Biochemist: The target is a PaaI family thioesterase from Actinomycetes, possibly just one domain of it. Its sequence: MAGLDFLRAIRDGELPPAPISSPMLMRLEEVDDGRVAFSCEPDESLANPLGSVHGGVMCTILDSALGCAAHSTLPVGVGYTSIEIKVSYLRPVQFGAGKLTAIGTVTKRGRRVIFAEGEVLDADGNVVAAASSSLLVFPIT

Our starting nanobody, numbered sequentially rather than by an antibody scheme: EVQLVESGGGLVQAGESLRLSCAASGSISSILVTGWYRQPPGKQREGVAAITRNGNTYYAESVKGRFAISKANAKNTVYLQMNSLRPEDTAVYYCKVQLISGDYWGQGTQVTVSS

Where does it sit?

Structural biologist: On a patch of strands and loops. Its CDR2 meets target strand residues I103, T105, E119 and L121, while CDR3 reaches loop residues R91, N126 and V127. All structures and binding outcomes here are computed, not measured. Each round is compared with the incumbent, the best design so far.

Biochemist: Do V to M at position 33 and N to K at position 56 cost us any binding?

Structural biologist: Yes, a large predicted loss, with no reliable pose. In CDR1, V33 rested on the target's V127; in CDR2, N56 hydrogen-bonded to its T105 and E119. Either longer side chain might disrupt that fit.

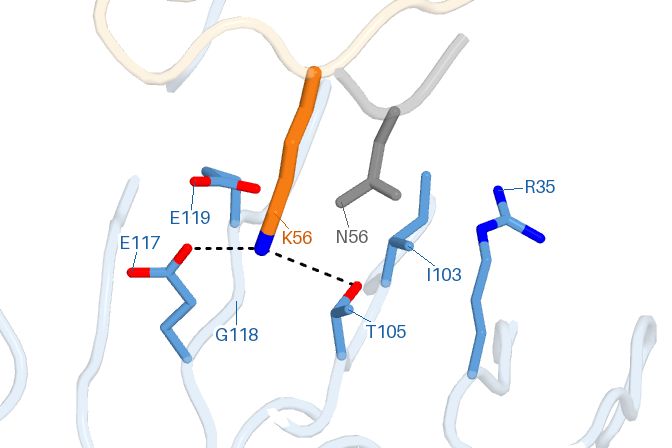
N to K at position 56 near target I103, T105 and E119, with the old side chain gray, the new orange and the target blue. Here and below, any dashes link polar atoms that lie close in one sampled model; the text counts only contacts that most of the models share.

Biochemist: With K to Q at position 96 and Q to D at position 98, is binding tightened or loosened?

Structural biologist: Seemingly neither, though the predicted pose changes. These CDR3 residues leave the target's R91, N126 and V127 for its 110–113 stretch, where D98 hydrogen-bonds to backbone. We keep the starting design.

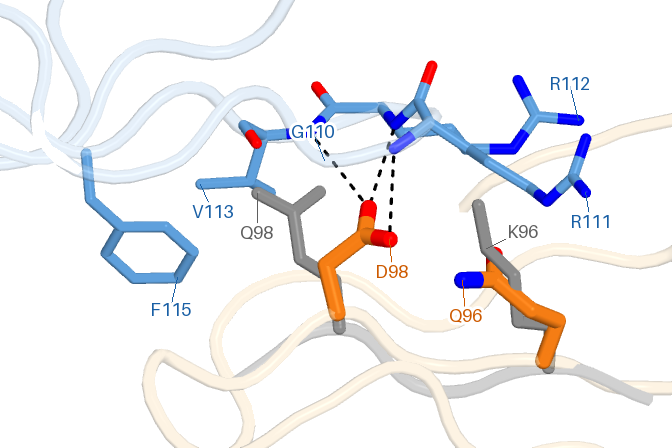
The mutations at 96 and 98 near target G110 to V113, with the old binder laid onto the new pose.

Biochemist: Your best estimate for N to D at position 54 with N to R at position 56?

Structural biologist: Binding weakens, by this estimate. Both asparagines hydrogen-bonded to the target's E119, and the variant has no dependable pose. Aspartate may repel that glutamate, but arginine could share the blame.

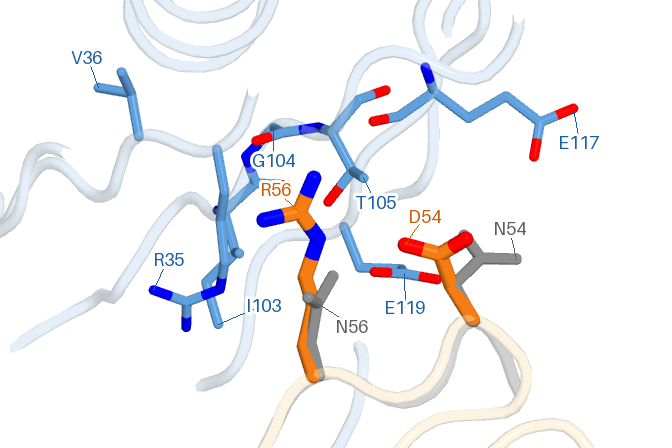
The mutations at 54 and 56 near target T105, E117 and E119, laid onto the earlier pose.

Biochemist: Classify T to S at position 52 with D to Y at position 103.

Structural biologist: Strongly affinity-reducing, as modelled, with no settled pose. Serine lacks a methyl that may help CDR2's T52 pack against target E119 and L121, and tyrosine cannot form CDR3's salt bridge to target R91.

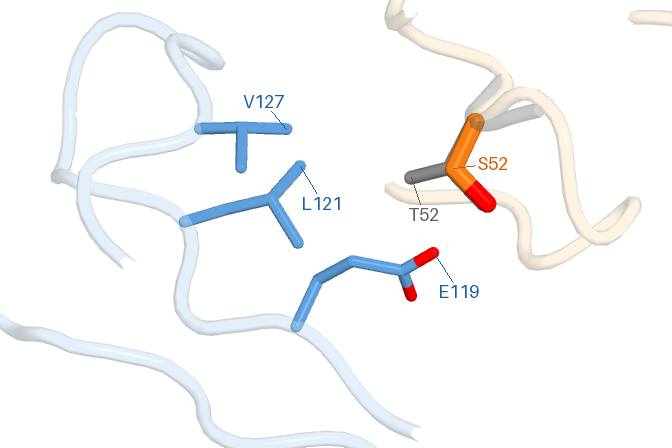
T to S at position 52 near target E119, L121 and V127, laid onto the earlier pose.

Biochemist: Which way do Q to E at position 98 and G to D at position 102 shift affinity?

Structural biologist: Neither way, by prediction. The binder relocates: E98 forms a salt bridge with target R112, which D102, previously without steady contact, only grazes. Added CDR3 acid may favor that basic patch, but the incumbent stays.

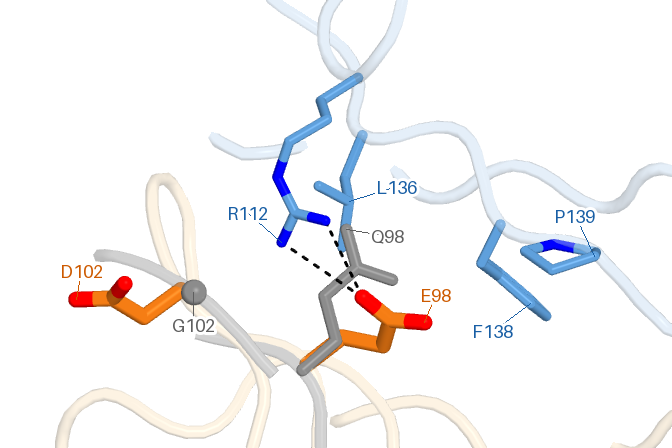
The mutations at 98 and 102 near target R112 and F138, with the old binder laid onto the new pose.

Biochemist: Is binding worse or better with N to L at position 54 and I to L at position 100?

Structural biologist: Better, the prediction says, making this the incumbent. L54 trades a hydrogen bond to target E119 for packing along E117, G118 and E119, plausibly against backbone and the glutamates' carbon stems. In CDR3, L100 newly brushes target L90. Neither mutation can take sole credit.

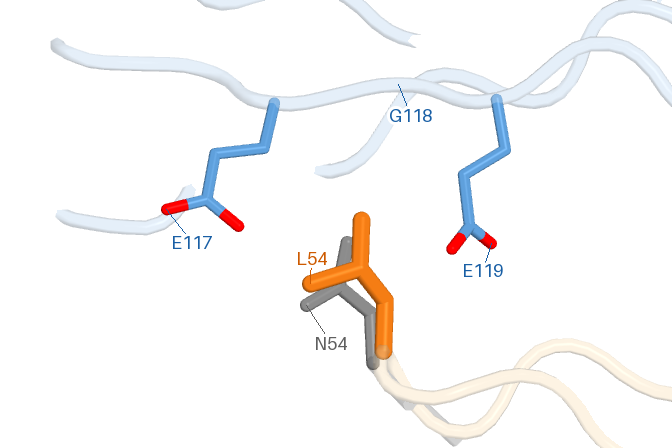
N to L at position 54 beside target E117, G118 and E119.

Biochemist: Do L to Y at position 54 and L to A at position 100 cost us anything?

Structural biologist: Yes, predicted binding falls sharply, leaving no trustworthy pose. Tyrosine may fit poorly where leucine lay along the target's strand, though alanine also shortens the side chain that reached its L90.

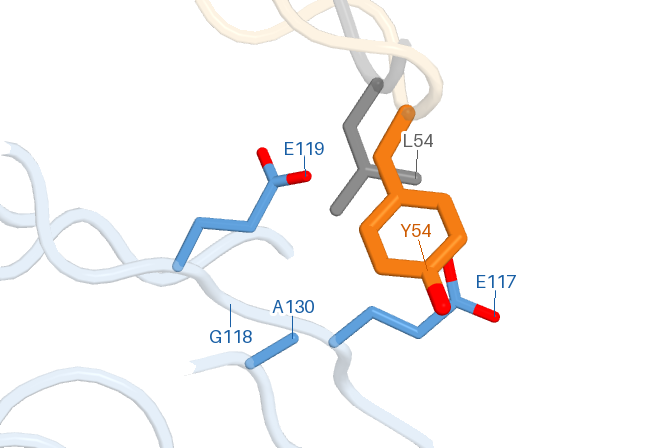
L to Y at position 54 near target E117, G118 and E119.

Biochemist: Tightened or loosened by N to D at position 56 and Y to I at position 58?

Structural biologist: Loosened, by the look of the model. D56 gains a salt bridge to target R35 and swaps its E119 hydrogen bond for one to T105. I58, also in CDR2, packs against target I103 and L121, abandoning tyrosine's hold on A123 and G125. The lost contacts may outweigh the new ones.

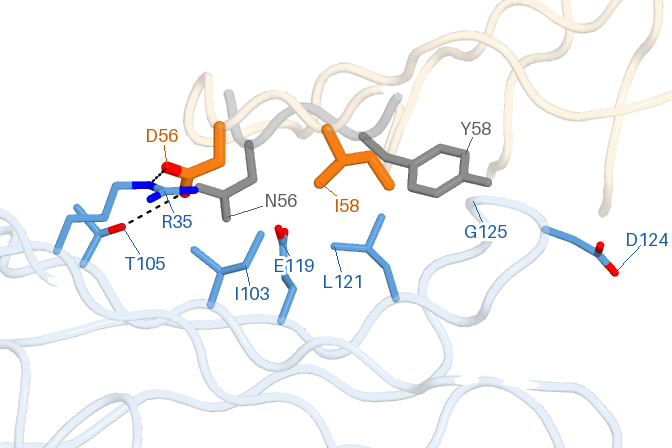
The mutations at 56 and 58 among target R35, I103, L121 and G125.

Biochemist: What is your estimate for T to S at position 52 with L to I at position 54?

Structural biologist: It weakens predicted binding. I54 touches the same target residues as leucine. S52 keeps threonine's hydrogen bond to target E119 but loses its packing on E119, L121 and V127. That points toward the missing methyl, without isolating it.

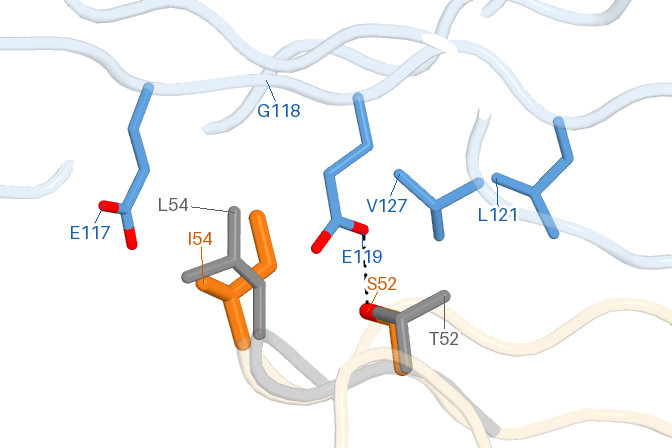
The mutations at 52 and 54 near target E117, E119, L121 and V127.

Biochemist: How would you classify L to F at position 54?

Structural biologist: Affinity-reducing, in the model. The ring still meets target E117 and E119 but not G118, and the binder's Y58 loses its hydrogen bond to target A123, although new polar contacts appear elsewhere. I infer that leucine's shape suits this spot better than a ring.

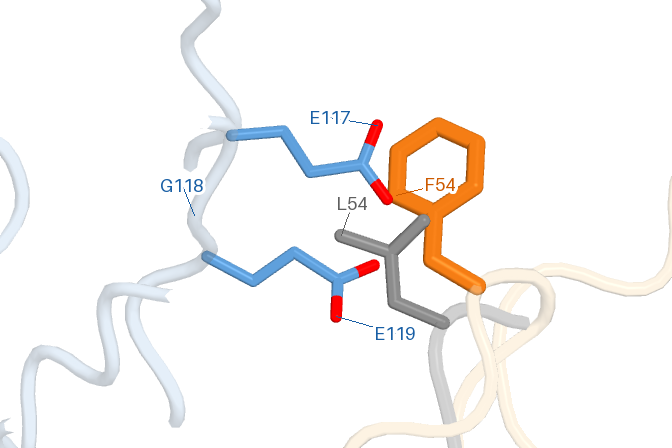
L to F at position 54 beside target E117, G118 and E119.

Biochemist: Predict the direction for N to F at position 56.

Structural biologist: Downward; predicted affinity drops. Phenylalanine packs against target R35, I103 and L121 but gives up the hydrogen bond to E119. Extra packing apparently cannot compensate when the side chain has no polar group.

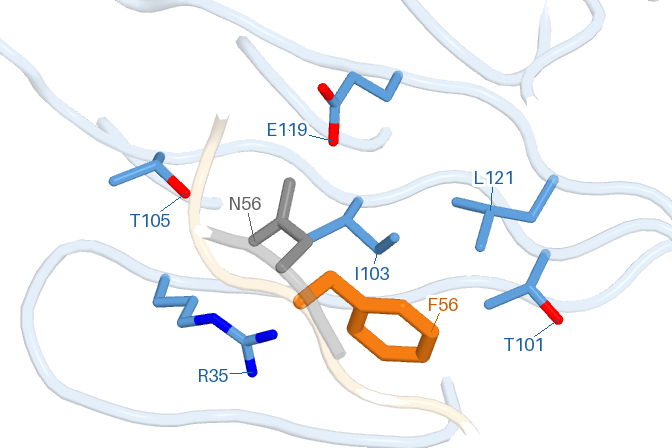
N to F at position 56 among target R35, I103, E119 and L121.

Biochemist: Worse or better with I to V at position 28 and Y to W at position 58?

Structural biologist: Better, as computed, so both are carried forward. W58 gives up tyrosine's hydrogen bond to target A123 but spreads across the loop from A123 to G125. Position 28, in CDR1, has no steady contact either way, so the broader ring is the likelier cause, though that is unproven.

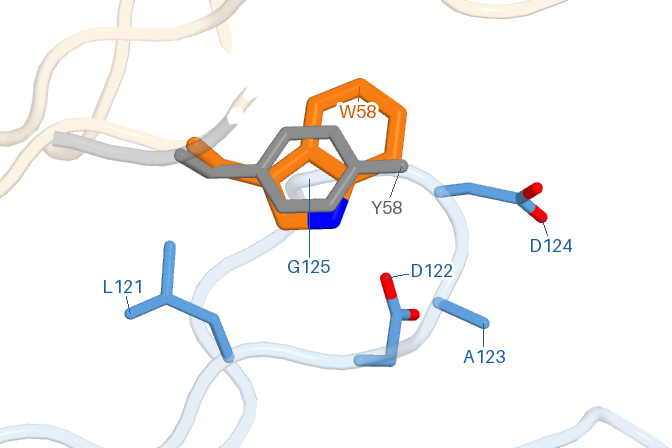
Y to W at position 58 against target A123, D124 and G125.

Biochemist: Does R to K at position 53 cost us binding?

Structural biologist: No; predicted binding holds. Both side chains are positive and merely skim target E119 from CDR2, so little changes. The incumbent keeps arginine.

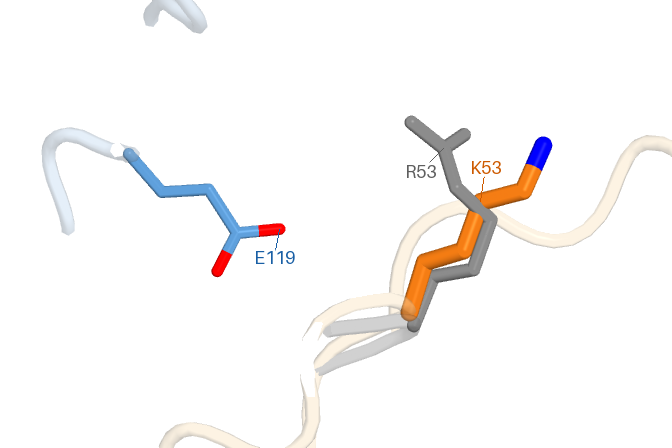
R to K at position 53 near target E119.

Biochemist: With N to Y at position 56, is binding tightened or loosened?

Structural biologist: Tightened, going by the prediction, and this becomes the incumbent. Y56 loses the hydrogen bond to target E119 but makes one to E30, and extends its packing from I103 to E30, A37, T101 and L121. Phenylalanine's earlier result suggests the hydroxyl matters, although that design lacked W58. The binder's R53 also gains a salt bridge to target E117, and its L54 a backbone hydrogen bond to R35.

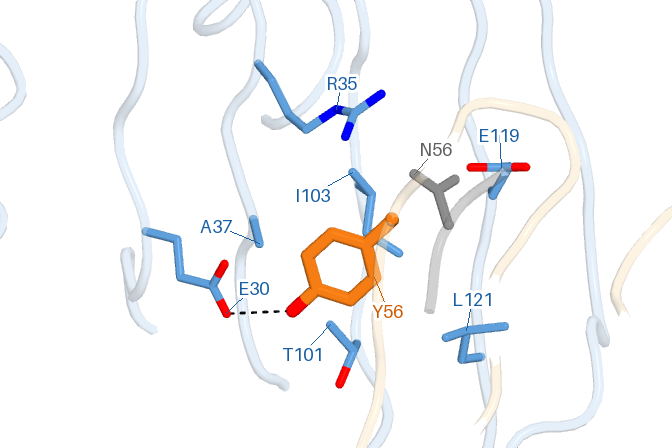
N to Y at position 56 among target E30, A37, T101, I103 and L121.

Biochemist: Your estimate for V to A at position 33?

Structural biologist: It preserves binding, by this estimate. Alanine scarcely reaches the target's V127, so valine's packing there seems to contribute little. The incumbent stands.

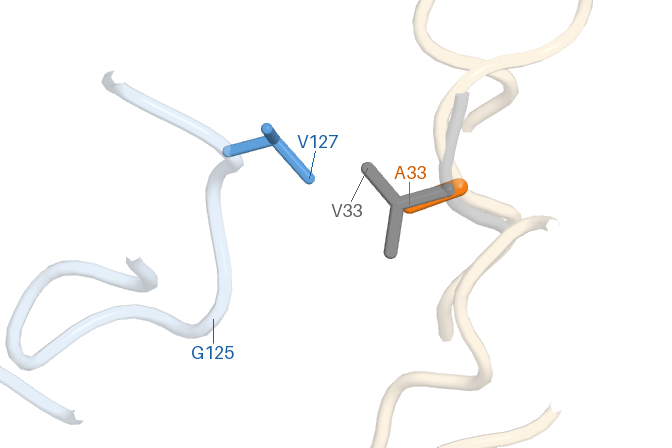
V to A at position 33 near target V127.

Biochemist: Classify T to H at position 52 with L to R at position 54.

Structural biologist: Severely affinity-reducing, by prediction, with no credible pose. Arginine might seem suited to target E117 and E119, but it replaces leucine's packing there, while histidine may crowd threonine's place against E119 and L121. Their effects cannot be separated.

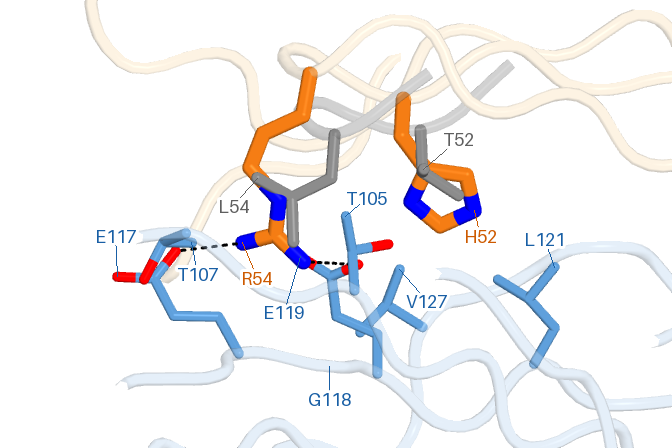
The mutations at 52 and 54 near target E117, E119 and L121.

Biochemist: Which way does affinity go with Y to H at position 56 and Q to L at position 98?

Structural biologist: Steeply downward, as predicted, and no pose is convincing. Histidine may be too short to reach target E30, and leucine lacks the amide that probably bonded to the backbone of target V127. Either could be responsible.

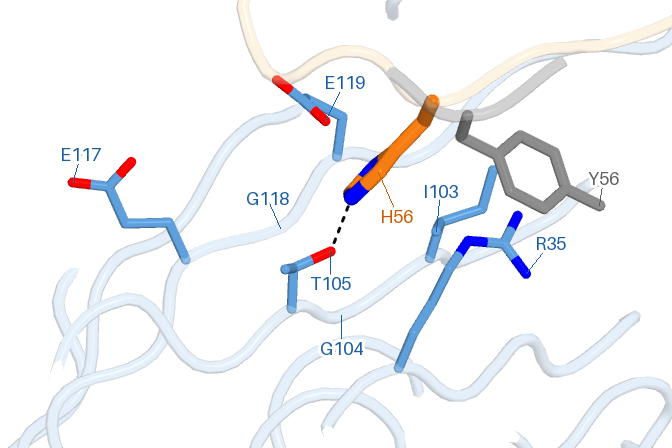
Y to H at position 56 near target R35, I103 and T105.

Biochemist: Which design comes out best overall?

Structural biologist: The one carrying V28, L54, Y56, W58 and L100, with a confident modelled interface and far better predicted binding than the start. Its sequence: EVQLVESGGGLVQAGESLRLSCAASGSVSSILVTGWYRQPPGKQREGVAAITRLGYTWYAESVKGRFAISKANAKNTVYLQMNSLRPEDTAVYYCKVQLLSGDYWGQGTQVTVSS

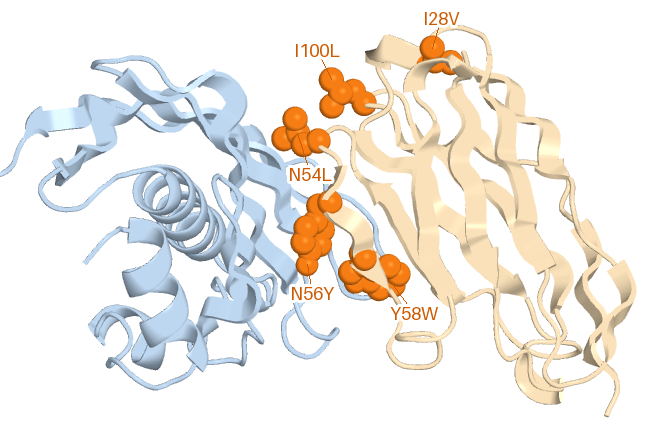
The final complex, target pale blue and binder pale orange, with side chains that differ from the start as orange spheres.

Biochemist: So what does this target want from a binder?

Structural biologist: The predictions favor a CDR2 that combines packing with well-placed hydrogen bonds. That means threonine at 52 against target E119 and L121, leucine at 54 along E117 and E119, tyrosine at 56 covering I103 and reaching E30, and tryptophan at 58 over the A123–G125 loop. They also favor keeping the binder's Q98 and D103, which hold target V127 and R91, though neither was mutated alone. Position 33 tolerates alanine, and 53 tolerated lysine before its salt bridge appeared.

They argue against rings at 54 and a purely nonpolar ring at 56. With less certainty, since those mutations came in pairs, avoid serine or histidine at 52, charges at 54 or 56, and acids at 98, which accompanied a different pose without predicted gain.